The target is a DUF4242 domain-containing protein from Bdellovibrionales.

Target sequence: MPKYVIERNIPGAGQMSETEWQQGSQKSCDVLREMGPAVQWVESYVTDDKVYCVYYAENEGLVSEHAQKAGFPADKISRVRRMIDPTTAEFNQPMGTKSQTTETQMRQ

Starting nanobody, numbered sequentially along the chain: QVQLQESGGGLVQAGGSLRLSCVASGRIDDNDWLVWFRQAPGKERKFVAAIWDVMTGYAESVKGRFTISRDNAKNTVHLQMNSLKPEDTAVYYCHSKNGPTLGEYWGKGTQVTVSS

Predicted structure:
Amino acid sequence: MPKYVIERNIPGAGQMSETEWQQGSQKSCDVLREMGPAVQWVESYVTDDKVYCVYYAENEGLVSEHAQKAGFPADKISRVRRMIDPTTAEFNQPMGTKSQTTETQMRQ
Amino acid sequence: QVQLQESGGGLVQAGGSLRLSCVASGRIDDNDWLVWFRQAPGKERKFVAAIWDVMTGYAESVKGRFTISRDNAKNTVHLQMNSLKPEDTAVYYCHSKNGPTLGEYWGKGTQVTVSS
Repeated sequence: MPKYVIERNIPGAGQMSETEWQQGSQKSCDVLREMGPAVQWVESYVTDDKVYCVYYAENEGLVSEHAQKAGFPADKISRVRRMIDPTTAEFNQPMGTKSQTTETQMRQ
Repeated sequence: QVQLQESGGGLVQAGGSLRLSCVASGRIDDNDWLVWFRQAPGKERKFVAAIWDVMTGYAESVKGRFTISRDNAKNTVHLQMNSLKPEDTAVYYCHSKNGPTLGEYWGKGTQVTVSS
């Protein structure tokens, strides 16, 4: 199932209390219960004035539908094409192999 | 298109109270994020308070002194400002963002001056 990152511009988000975010989260969960398993909330990151949400959904339209029903802004919906982390630096490298092969290929 | 108009600013002594109002020309409802910002001379605009549905948030500097509320029947949001300090002196701006439509609107501001 595709993964999406949603950016929500919410002025003052970082200054809302845990109790207020509990209420907002419950609203999201109620809508998800109605919509069924084709859209799933993974996690969200609350910053000063923006919230970054991570969802699995069968399509972008379901992410938009959830936002409309819950009353949340979905300022930008981005489909995740690839996840990278520190282990990505070692991808396709046999254990103990130096990075020289990669450097040589880039020079070619 | 929504237009926002603030009122209720003025000059007040420290420790006094003011009530700001912001009237929207169009319908506002629980899906609107209604926010007060303020801007002191020579400084950047700063968040003061927000209301969305039943959810409210306040800048740390105003918690316990200011209360945001709304009256959807009158398309109005209010900011009750108590225990005012000279540091609260600023132009106060009303801001509206509709969650589903992403429509964003700003008022022209109302001056609040708190004398010591």

Every structure and binding outcome here is predicted, not measured.

The first step, G57→S/L102→P, is predicted to fall far short of the starting design, our incumbent. The binder's G57, in CDR2, lies at the edge of target Q15, M16 and E20, while L102 in CDR3 rests against target P73 and D75. The variant cannot be placed reliably on the target, so either substitution could be responsible.

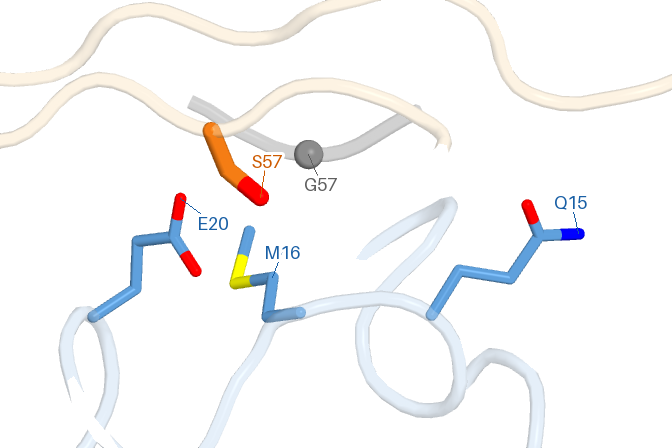
G57→S is shown with the old side chain in gray, the new one in orange, and target Q15, M16 and E20 in blue. These views use one predicted model apiece and draw its polar contacts as dashes; the discussion ignores those that don't recur across predictions.

Against the incumbent, G57→M/Y58→L is modelled as far weaker. Both original CDR2 residues only graze the target around Q15, and the variant has no dependable pose. Position 57 may need glycine's small size or backbone freedom, but neither step tests it alone.

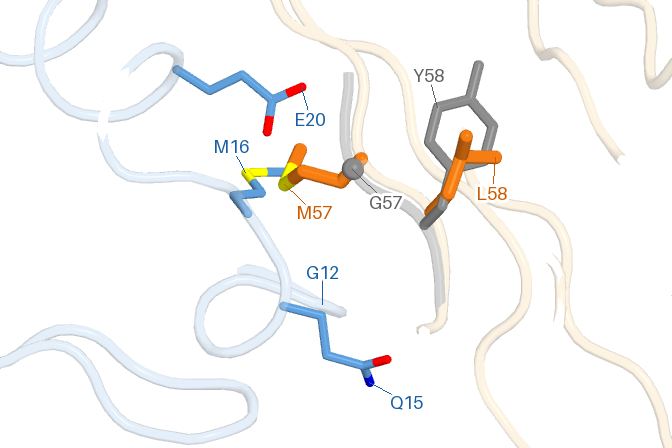
G57→M/Y58→L is laid onto the earlier design's pose beside target G12, Q15, M16 and E20.

If you make V35→Y in CDR1, predicted binding stays about level. Valine scarcely reaches target P11, whereas tyrosine packs against it. Meanwhile, binder W33 loses target M16 and binder F47 loses target P11, which may cancel the gain. The incumbent stays.

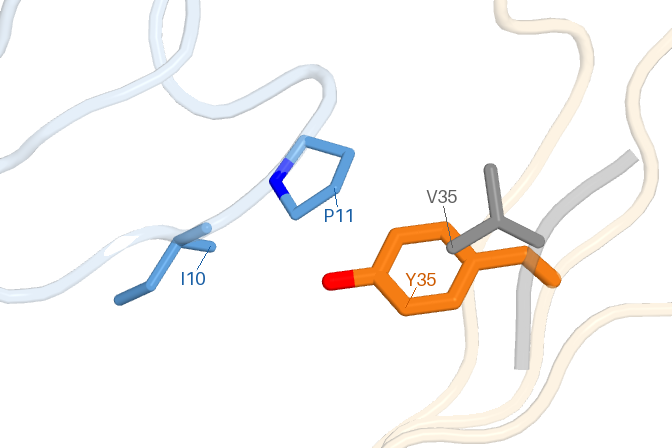
V35→Y appears beside target I10 and P11.

The G99→W mutant is expected to bind less avidly than the incumbent. This CDR3 glycine skims the target loop from G71 to A74, and with tryptophan no convincing complex emerges. A large ring probably fits poorly so near that loop.

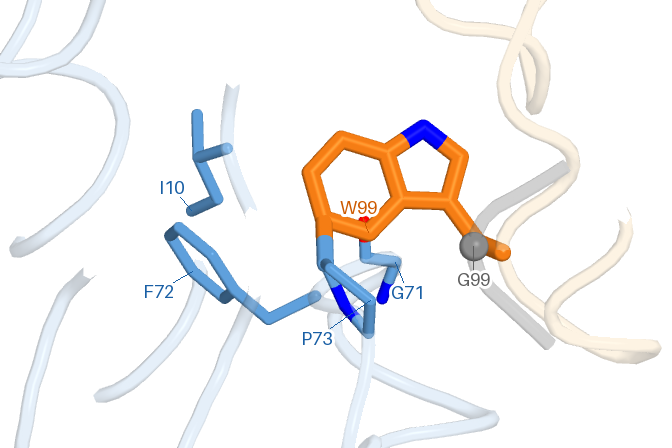
G99→W is shown with target I10, G71, F72 and P73.

The next step, N31→S/L102→E, is predicted to underperform the incumbent by a wide margin. N31 in CDR1 only brushes target K27 and G71, while binder L102 lies against target P73 and D75. Glutamate would put a negative charge beside that aspartate, a plausible cause, though the pose is uncertain and the substitutions are not separated.

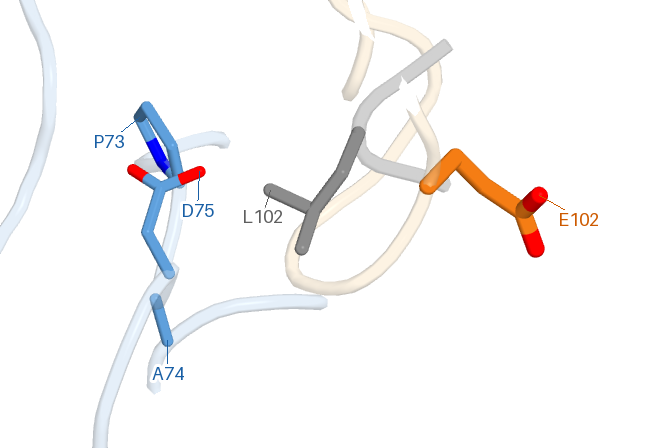
L102→E appears with target P73, A74 and D75.

Compared with the incumbent, V35→Y/T56→K is computed to be stronger. Binder Y35 again packs against target P11, and K56 in CDR2, like the threonine before it, makes only glancing contact with target M16 and E20. Since V35→Y alone was neutral, lysine seems to contribute, perhaps through attraction to the acidic E20. Both substitutions are carried forward.

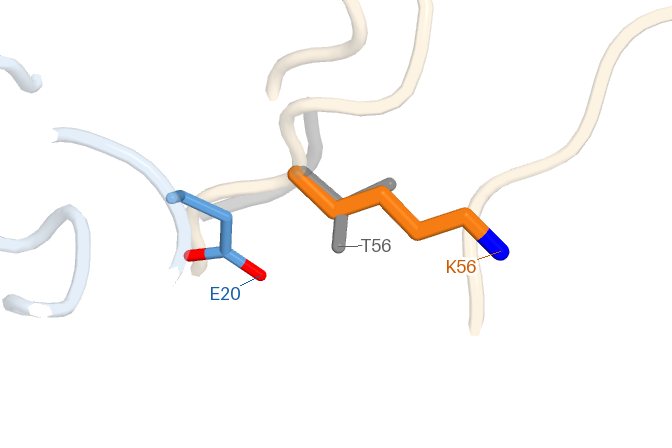
T56→K is shown near target E20.

Make Y35→T in this new incumbent, and modelled binding hardly moves. The smaller side chain gives up most contact with target P11, and binder E60 loses its backbone hydrogen bond to target Q15. Neither interaction appears essential here, but the incumbent keeps Y35.

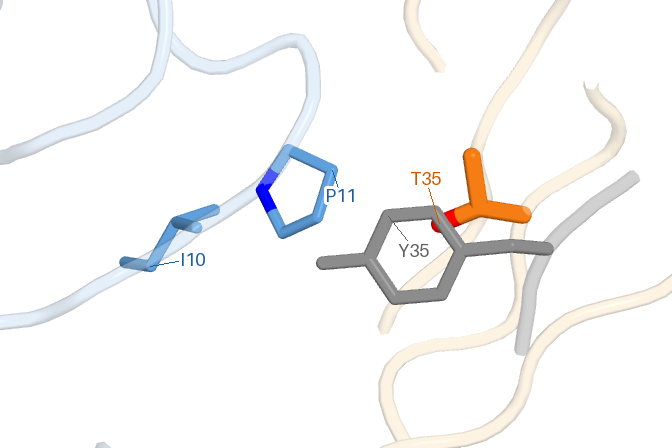
Y35→T appears beside target I10 and P11.

The Y35→V/V54→E mutant is expected to bind less tightly than the incumbent. Position 35 loosens from target P11, and position 54 in CDR2 from target Q23. Binder W33 also loses its hold on target G71 and P73, as does binder E60 on target Q15. Because a small residue was just tolerated at 35, glutamate is the likelier cause, although it is not tested alone.

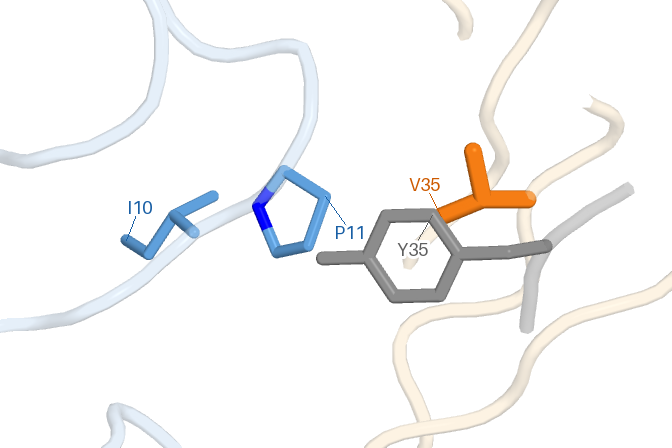
Y35→V is shown with target I10 and P11.

The substitution set Y35→F/K97→Y underperforms the incumbent in the prediction. Phenylalanine preserves the packing against target P11. In CDR3, K97 forms a salt bridge with target D75 and a hydrogen bond to the backbone of target N9; tyrosine trades these for an uncharged side chain that bonds to D75 and leans on target P73. Binder F47, P100 and L102 also shed some packing. The missing charge is a reasonable suspect.

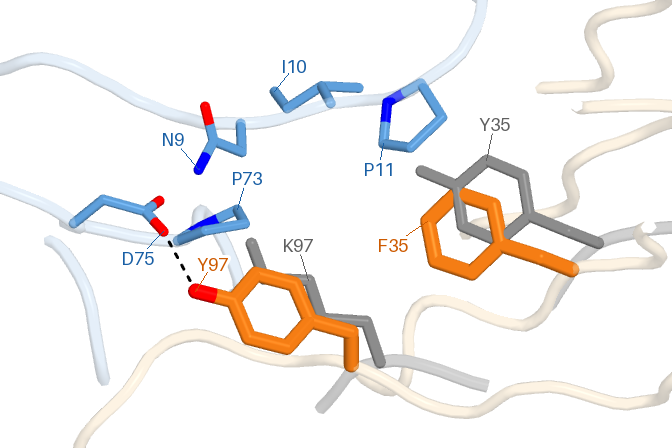
Y35→F/K97→Y appears among target N9, I10, P11, P73 and D75.

Set against the incumbent, L102→M is predicted to be weaker. Methionine meets the same target residues as leucine, P73, A74 and D75, so the contacts do not explain the drop. The branched, less flexible leucine may simply fit better.

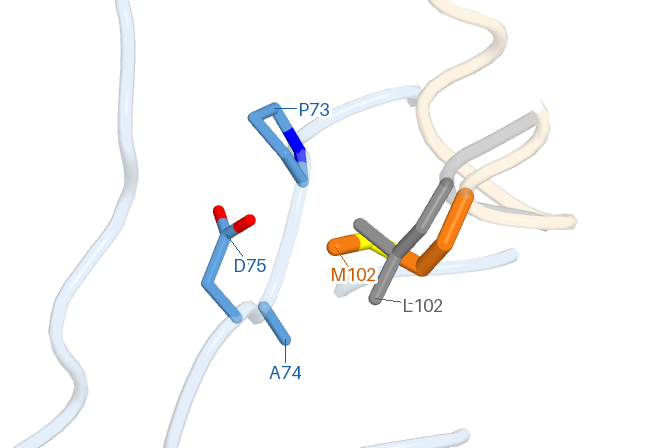
L102→M is shown beside target P73, A74 and D75.

If you make A50→S in CDR2, computed binding falls sharply. Alanine only just reaches target M16, yet the serine variant has no trustworthy pose. A hydroxyl may be costly in a sheltered, nonpolar spot, so a light contact does not make a position safe to change.

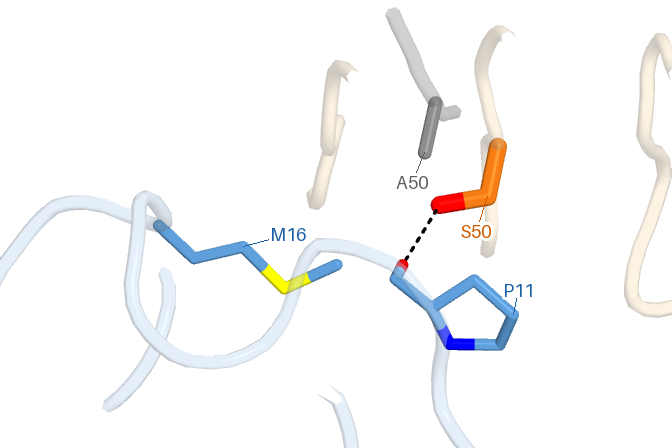
A50→S appears with target P11 and M16.

The Y58→T mutant is expected to bind more avidly than the incumbent, and replaces it. Both side chains are marginal to target Q15. The gains appear elsewhere in CDR2, where V54 now packs against target K27 and M55 against target G24. Threonine may let the loop settle more closely on the target helix.

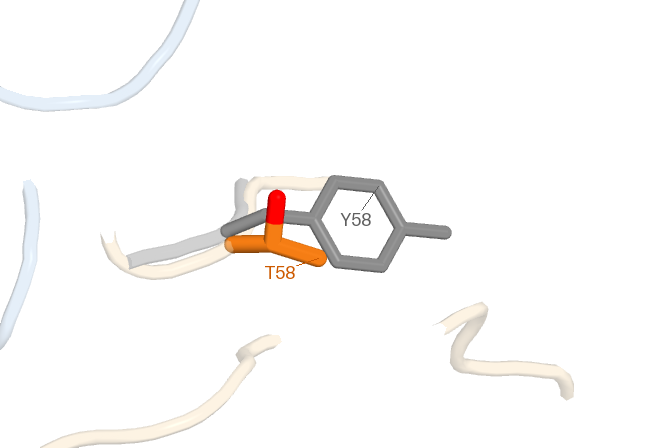
Y58→T is shown with no target residue close enough to draw.

On its own, K97→M is predicted to trail the incumbent. Methionine keeps a long side chain but forfeits the salt bridge to target D75 and the hydrogen bond to target N9. Binder Y35 and W52 gain hydrogen bonds to the target backbone at P11 and G71, evidently without compensating. Together with the tyrosine variant, this suggests that lysine's charged tip matters.

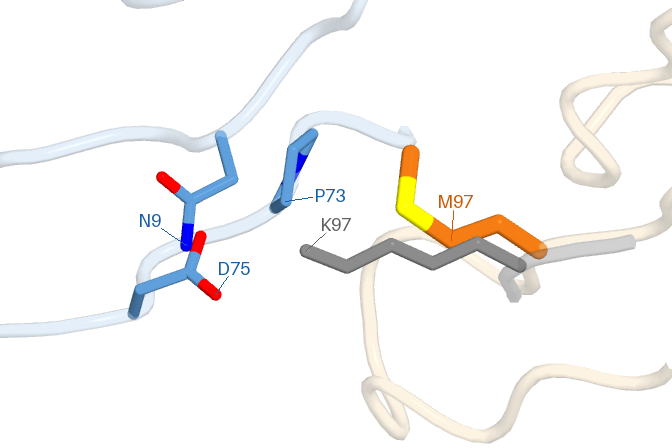
K97→M appears beside target N9, P73 and D75.

Relative to the incumbent, G103→E is modelled as stronger, and it is carried forward. Neither residue at this CDR3 position makes a lasting contact with the target, so the contacts offer no explanation. An effect on loop shape or overall charge is possible.

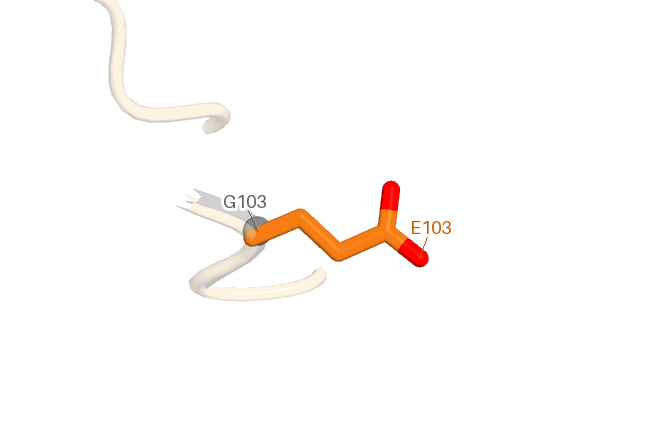
G103→E is shown with no target residue near enough to include.

Make K56→R, and predicted binding stays about where it is. Both residues hydrogen-bond to target E20 through their backbone, and both are positively charged, which may be what this position needs. Binder V54 slips off target K27 at no evident cost. The incumbent retains lysine.

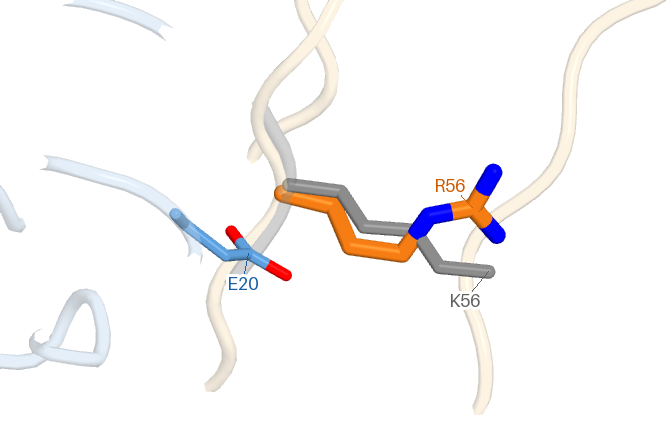
K56→R appears near target E20.

The W52→R/G99→N mutant is expected to bind far less avidly than the incumbent. W52 in CDR2 lies across target K27, G71 and F72 and bonds to the G71 backbone. Arginine keeps the G71 and F72 contacts and adds a bond to the target's A70 backbone, but leaves K27. Binder N99 adds bonds to the target backbone at A67 and Q68, while binder D53 loses its salt bridge with target K27. Arginine may repel that lysine, though the substitutions are not separated. Extra hydrogen bonds need not mean a better design.

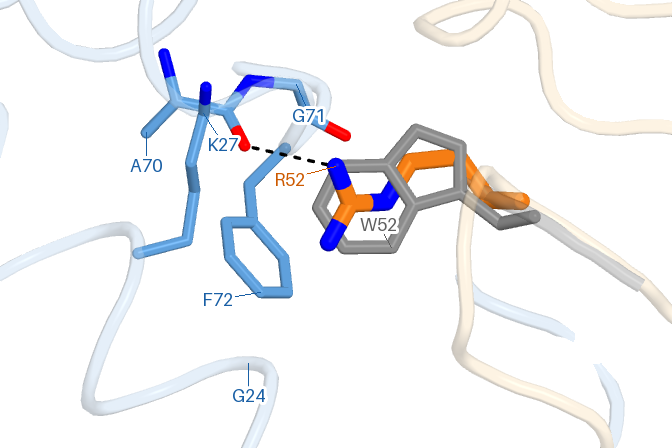
W52→R is shown among target G24, K27, A70, G71 and F72.

The reversion K56→T is predicted to underperform the incumbent badly. Threonine keeps the backbone hydrogen bond to target E20 and even adds one from its side chain. Binder V54 loses target K27, but that also happened harmlessly with arginine. With lysine and arginine equivalent and threonine far behind, positive charge near E20 is the likeliest explanation.

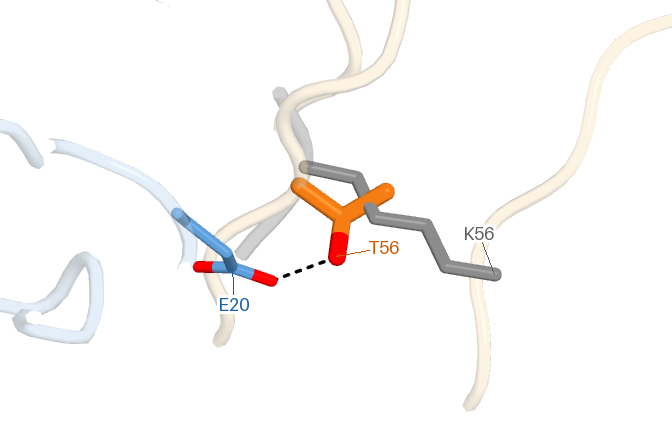
K56→T appears beside target E20.

The best design overall carries V35→Y/T56→K/Y58→T/G103→E. It is predicted to bind far better than the starting nanobody, with a confidently modelled interface.

Final sequence: QVQLQESGGGLVQAGGSLRLSCVASGRIDDNDWLYWFRQAPGKERKFVAAIWDVMKGTAESVKGRFTISRDNAKNTVHLQMNSLKPEDTAVYYCHSKNGPTLEEYWGKGTQVTVSS

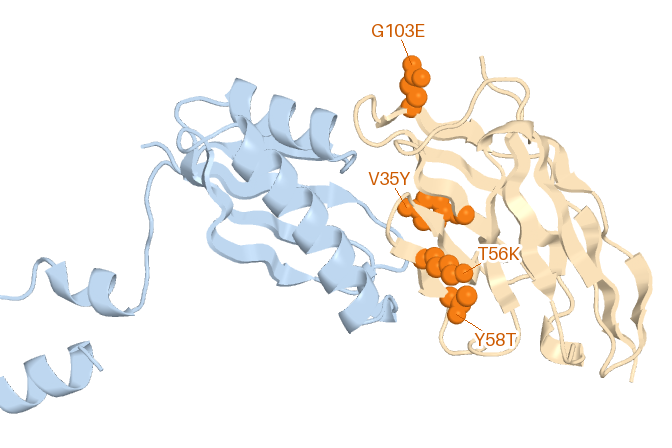
The whole final complex shows the target in pale blue and the binder in pale orange, with side chains that differ from the start as orange spheres.

The predictions favor a binder that covers two target loops with aromatic and nonpolar side chains. Binder Y35, F37 and F47 gather around target P11, although position 35 also tolerates threonine. Binder W33, W52, P100 and L102 cover the target stretch from G71 to D75, with leucine preferred to methionine at 102. Alongside, binder V54 and M55 pack against the target helix spanning E20 to K27.

Around that packing, the models favor complementary charges: binder K97 for target D75, binder D53 for target K27, and lysine or arginine at 56 near target E20. Binder T58 and E103 also help, apparently indirectly.

The predictions argue for keeping the binder's A50 and G99, and more tentatively G57. Avoid removing the positive charge at 56 or 97, even in exchange for a hydrogen bond. On the less certain evidence of paired substitutions, also avoid glutamate at 54 or 102, proline at 102, and arginine in place of W52.